Nanobody variants against a DUF86 domain-containing protein

The target is a DUF86 domain-containing protein. Its binding site is mostly helical, with a few loop residues, and mixes hydrophobic side chains with glutamates and lysines.

Target sequence: MRRDIKLYVNDILDAILAIEKFVEGMNFEKFKRDDKTSSAVIRKFEIIGEATKHIPDEIRQKYPNIPWKEMAGFRDKLIHFYFGIKYELVWNTIKIELPELKNKIEKVLKELGGE

Starting nanobody sequence: EVQLVESGGGLVQPGGSLRLSCAASGFDFSEYMMYWVRQAPGKGLEWVATIKSDGTRTYYVDSVKGRFTISRDNAKKSLYLQMNSLRAEDTAVYYCARGFFFLILIEPRFESFEKRGQGTLVTVSS

All structures and binding changes here are computed predictions rather than measurements. Numbering is sequential along each chain and follows no antibody scheme. Each candidate mutates the parent sequence, meaning the best nanobody so far, and is compared with it.

1. Ile106→Val shortens a CDR3 residue that rests against target Leu89. The mutation appears inconsequential for predicted binding and is not kept. Valine only grazes Leu89, but binder Leu103 now reaches that residue, which may compensate.

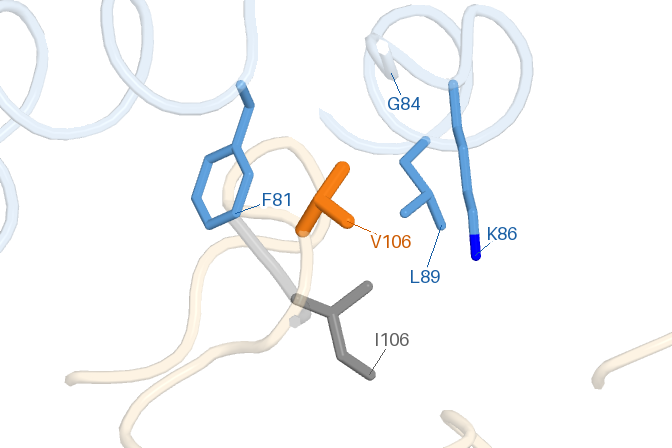
Ile106→Val, with the old side chain in gray, the new one in orange, and target Phe81, Lys86 and Leu89 in blue. The close-ups each come from a single predicted structure, whose polar contacts are dashed; a bond that most other predictions lack is treated as absent in the text.

2. Thr50→Tyr enlarges a CDR2 residue in marginal contact with target Ile96. Grafting it onto the parent sequence greatly loosens the predicted grip, and it is dropped. The candidate has no reliable modelled pose, so its contacts cannot be read. The ring may be too large for the space.

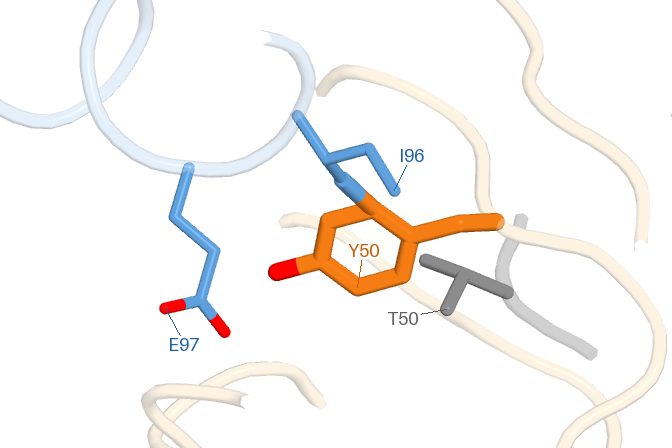
Thr50→Tyr beside target Ile96 and Glu97.

3. Tyr59→Val replaces a CDR2 ring lying against target Ile96. The modelled complex is likely about as tight as before, so the parent sequence stands. Valine touches target Asn92 and Ile96, while binder Trp47 trades target Ile96 for Leu89. An aromatic ring seems dispensable here.

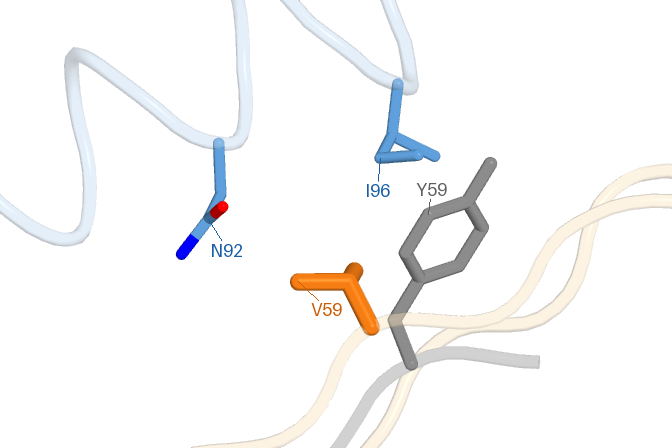
Tyr59→Val beside target Asn92 and Ile96.

4. Met33→His changes a CDR1 residue that contacts target Ile96 and Glu100. It appears highly detrimental to predicted binding and is discarded. The nanobody cannot be placed with confidence, leaving the cause uncertain. A rigid, polar ring may fit beside Ile96 less well than a flexible, nonpolar chain.

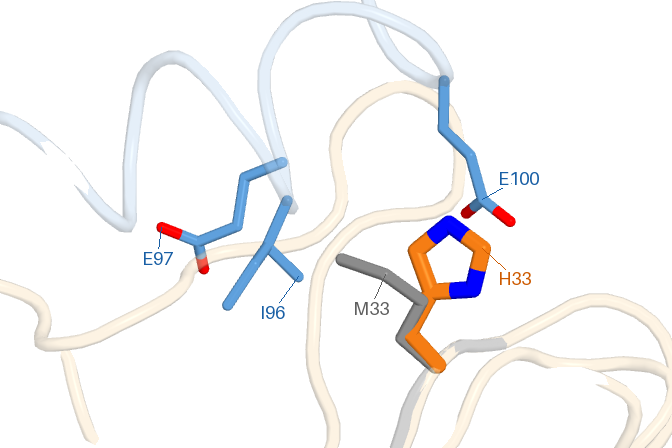
Met33→His, overlaid on the parent sequence's pose, with target Ile96, Glu97 and Glu100.

5. Pro108→Tyr alters a CDR3 residue with no consistent target contact. Adding it improves the predicted grip, and this candidate becomes the parent sequence. Tyrosine lies against target Lys77 and Phe81, and binder Arg109 gains contact with target Glu70. The ring probably extends the buried surface, though removing proline may also let the loop settle differently.

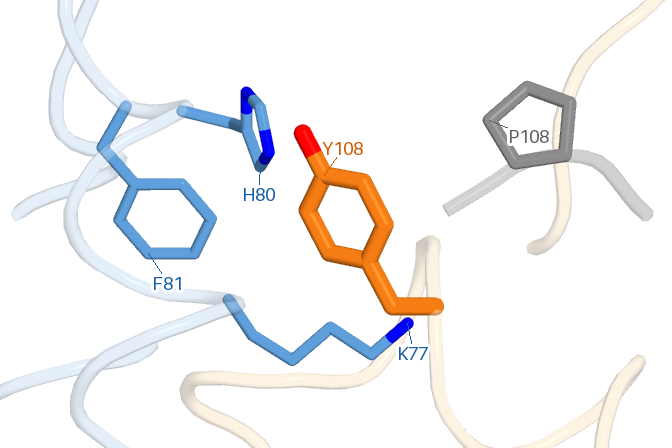
Pro108→Tyr, with the earlier binder overlaid on the new pose, beside target Lys77, His80 and Phe81.

6. Phe101→Leu changes a CDR3 residue that only brushes target Glu97 in the current parent sequence. The modelled complex is likely tighter, and the mutation is carried forward. The Leu101 backbone hydrogen-bonds to Glu97, as phenylalanine's did in the starting design. Binder Phe100 also reaches Glu97, while binder Met33 eases away from target Ile96. The smaller side chain may help the main chain seat against the helix.

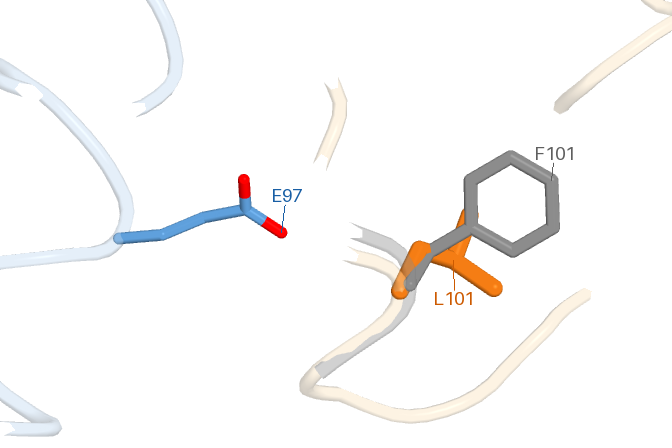
Phe101→Leu beside target Glu97.

7. Lys52→Tyr replaces a CDR2 residue that forms a salt bridge with target Glu100 and a hydrogen bond to the target Ile96 backbone. It appears to matter little for predicted binding, and lysine stays. Tyrosine keeps the hydrogen bond and leans on both residues, which plausibly offsets the lost charge pair.

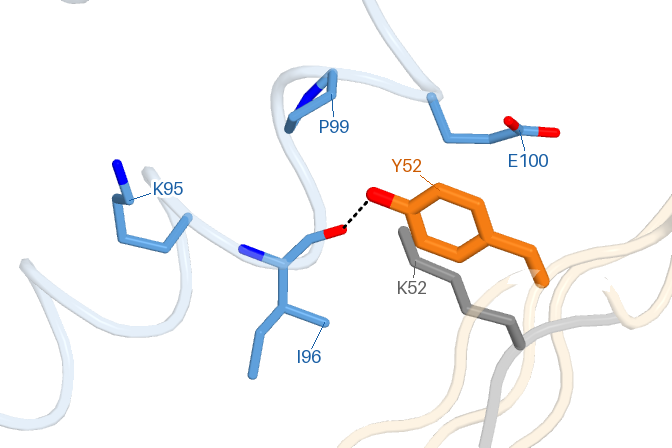
Lys52→Tyr beside target Lys95, Ile96, Pro99 and Glu100.

8. Leu105→Ala trims a CDR3 side chain nestled against target Phe74, Lys77 and Leu78. Introducing it loosens the predicted grip, so it is not kept. Alanine retains only faint contact with Lys77, and binder Arg109 loses its salt bridge to target Glu70. A methyl group is probably too small to cover this largely nonpolar patch.

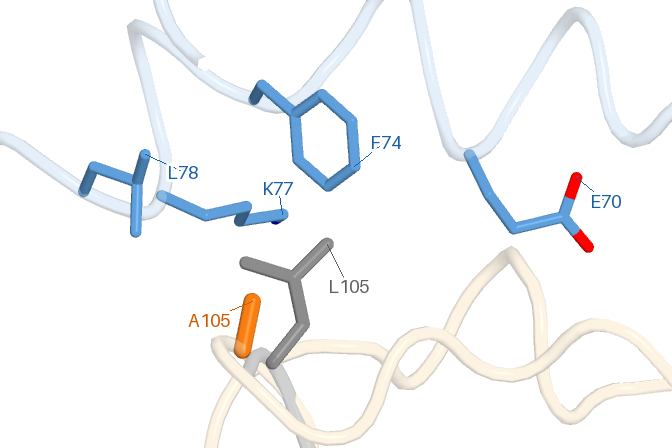
Leu105→Ala beside target Glu70, Phe74, Lys77 and Leu78.

9. Phe100→Gly removes a CDR3 side chain that spans target Pro67, Glu97, Glu100, Leu101 and Lys104. The modelled complex is likely looser, and the parent sequence is retained. Glycine merely skims target Pro67 and Glu70. Binder Phe102 gains contact with target Glu97, but binder Leu103 loses its backbone hydrogen bond to target Thr93. Lost packing and a more flexible loop may both contribute.

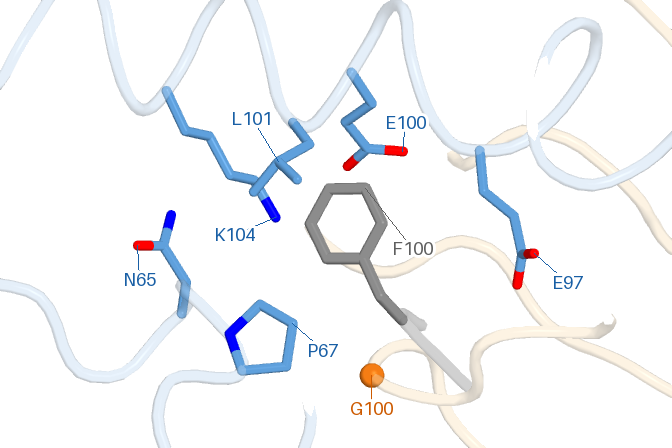
Phe100→Gly beside target Pro67, Glu97, Glu100, Leu101 and Lys104.

10. Leu105→Ile moves the branch point of the side chain covering target Phe74, Lys77 and Leu78. It appears neutral for predicted binding and is not adopted. Isoleucine keeps those contacts, and binder Ile104 adds target Phe81. Together with the alanine result, this suggests that hydrophobic bulk matters here more than exact shape.

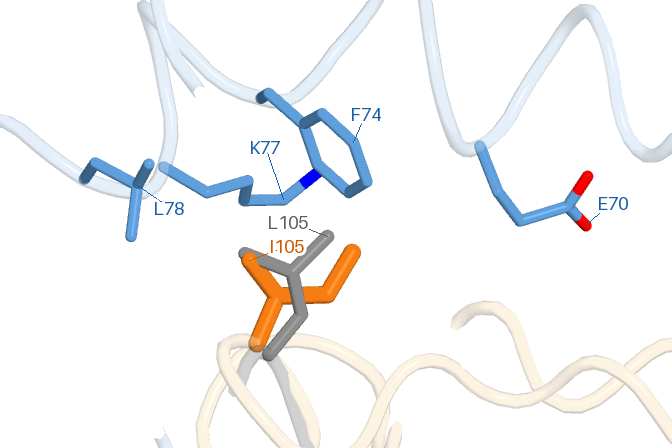
Leu105→Ile beside target Glu70, Phe74, Lys77 and Leu78.

11. Leu103→Phe enlarges a CDR3 residue that touches target Asn92 and Glu97 and hydrogen-bonds through its backbone to target Thr93 and Glu97. Grafting it in leaves the predicted grip essentially unchanged, so leucine stays. Phenylalanine preserves these interactions and adds packing against target Leu89, Thr93 and Ile96. CDR1 gains hydrogen bonds, but binder Lys52 loses its bond to target Ile96, and binder Trp47 and Leu105 lose some packing. The gains and losses may cancel.

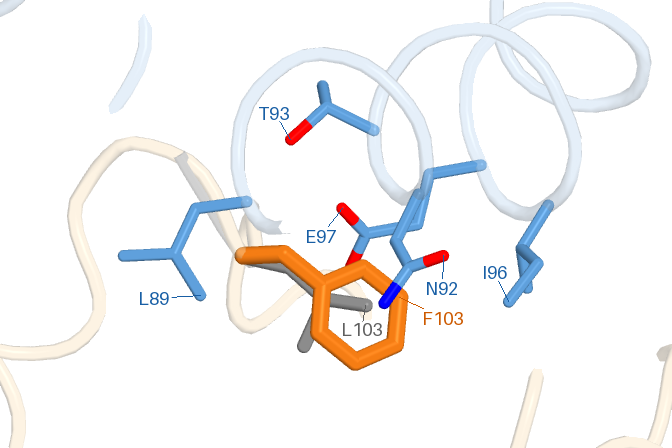
Leu103→Phe beside target Leu89, Asn92, Thr93, Ile96 and Glu97.

12. Phe100→Leu puts an aliphatic chain where the ring meets target Pro67, Glu97, Glu100, Leu101 and Lys104. The modelled complex is likely tighter, and this candidate becomes the parent sequence. Leucine keeps all of these but Lys104. Binder Ile104 gains target Phe81, while binder Tyr108 loses target Lys77. A more compact hydrophobe may let the loop sit better, though the contacts alone do not clearly explain the gain.

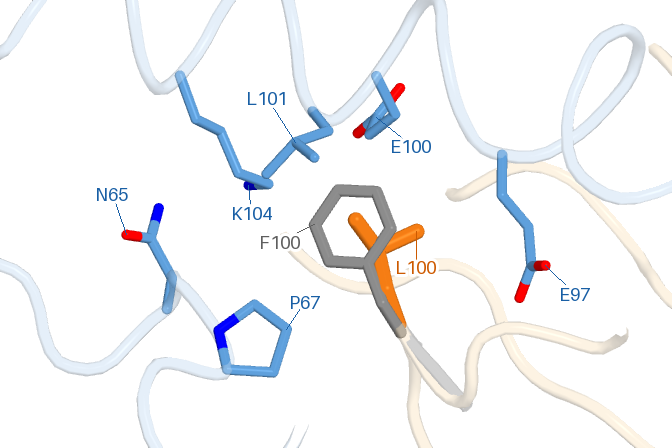
Phe100→Leu beside target Pro67, Glu97, Glu100, Leu101 and Lys104.

13. Leu100→His places a polar ring where leucine contacts target Pro67, Glu97, Glu100 and Leu101. It appears strongly detrimental to predicted binding and is dropped. Histidine keeps only Pro67 and turns to target Asn65, hydrogen-bonding to its backbone. Despite some new packing elsewhere, binder Phe102 loses its backbone bond to target Glu97, and binder Arg109 its salt bridge to target Glu70. The new hydrogen bond probably cannot replace a hydrophobic anchor.

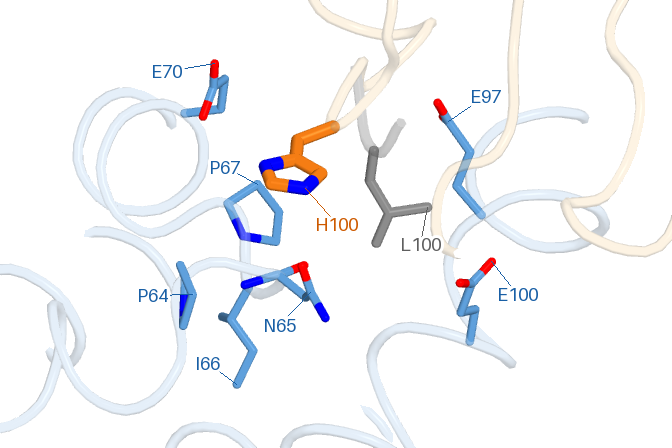
Leu100→His beside target Asn65, Pro67, Glu70, Glu97 and Glu100.

14. Leu101→Lys adds charge at the binder residue whose backbone bonds to target Glu97. Placing it in the parent sequence sharply loosens the predicted grip, and it is discarded. The backbone bond disappears, and lysine scarcely reaches target Glu70 and Glu97, forming no salt bridge. Its charge may pay a desolvation cost with nothing in return.

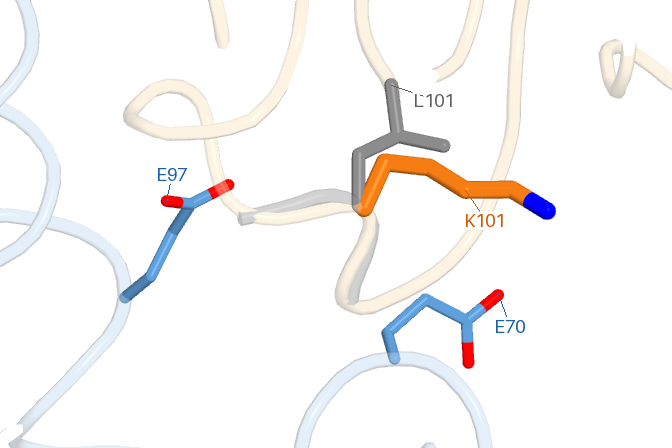
Leu101→Lys beside target Glu70 and Glu97.

15. Leu103→Ile reshapes the residue that contacts target Asn92 and Glu97 and makes backbone bonds to target Thr93 and Glu97. The modelled complex is likely little different, so the parent sequence stands. Isoleucine adds target Leu89 but gives up the Thr93 bond, and binder Tyr108 loses target Phe81. This position seems to accept varied large hydrophobes.

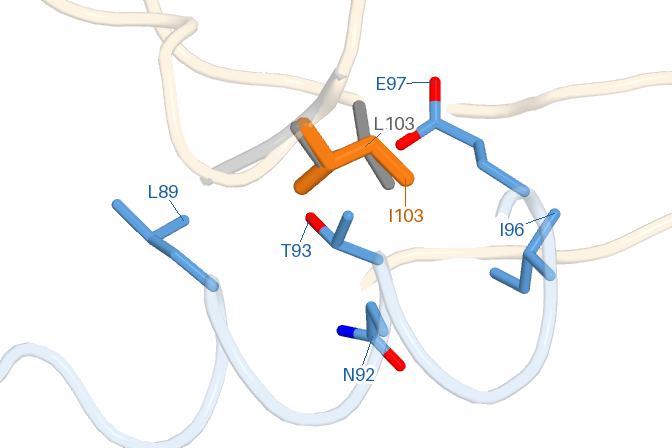
Leu103→Ile beside target Leu89, Asn92, Thr93, Ile96 and Glu97.

16. Leu101→Trp puts a large ring on the binder residue that bonds to target Glu97 through its main chain. It appears detrimental to predicted binding and is not kept. That bond is lost, as is the one from binder Leu103 to target Thr93, and packing shifts elsewhere. As with phenylalanine, aromatic bulk here may hinder the seating of the loop.

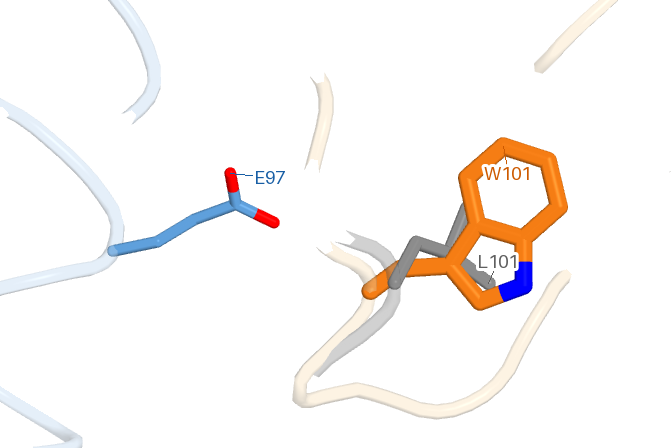
Leu101→Trp beside target Glu97.

17. Met33→Leu changes a CDR1 residue that now only grazes target Ile96. Grafting it on leaves the predicted grip about the same, and methionine stays. Leucine contacts target Glu100, binder Trp47 reaches target Leu89, and the binder Asp62 backbone bonds to target Glu88. Unlike histidine, leucine preserves the nonpolar character, which may explain why it is tolerated.

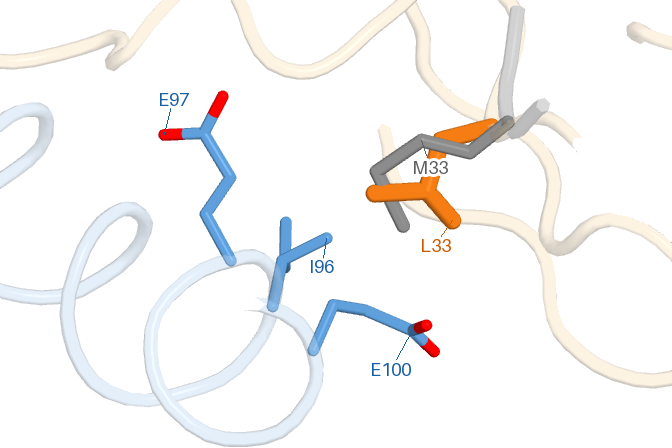
Met33→Leu beside target Ile96, Glu97 and Glu100.

The highest-ranked variant carries Phe100→Leu + Phe101→Leu + Pro108→Tyr. Its interface is confidently modelled, and its predicted binding is far better than that of the starting design.

Final nanobody sequence: EVQLVESGGGLVQPGGSLRLSCAASGFDFSEYMMYWVRQAPGKGLEWVATIKSDGTRTYYVDSVKGRFTISRDNAKKSLYLQMNSLRAEDTAVYYCARGLLFLILIEYRFESFEKRGQGTLVTVSS

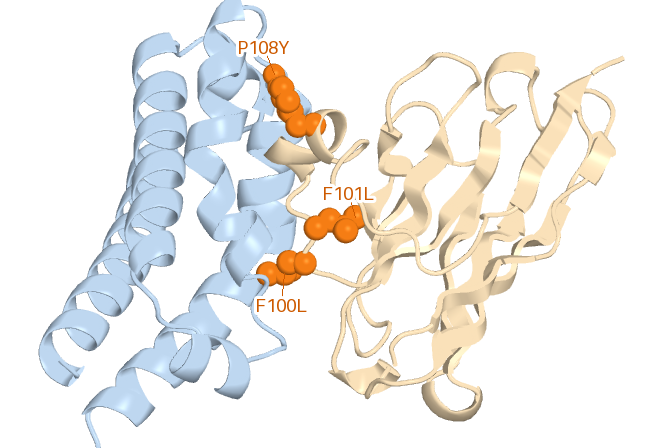
The final complex, with the target in pale blue, the binder in pale orange, and the side chains of Phe100→Leu + Phe101→Leu + Pro108→Tyr as orange spheres.

The predictions favor a binder that lays a largely hydrophobic CDR3 across the target helices, with the backbone of binder positions 101 to 104 hydrogen-bonded to target Thr93 and Glu97. Leucine is the best residue tried at binder position 100, where it covers target Pro67 and Leu101, and at binder position 101, where it seems to help position the backbone. Binder position 105 favors leucine or isoleucine against target Phe74, Lys77 and Leu78, and position 108 favors tyrosine over proline beside target His80 and Phe81.

Binder Phe102 and Ile104 make broad nonpolar contacts, and binder Glu107 and Arg109 pair with target Lys86 and Glu70 respectively, though no candidate tests these positions. There is latitude at binder positions 52, 59, 103 and 106, and leucine can stand in for methionine at 33. The predictions argue against stripping the binder side chains at 100 or 105, histidine at 33 or 100, lysine or an aromatic ring at 101, and tyrosine at 50.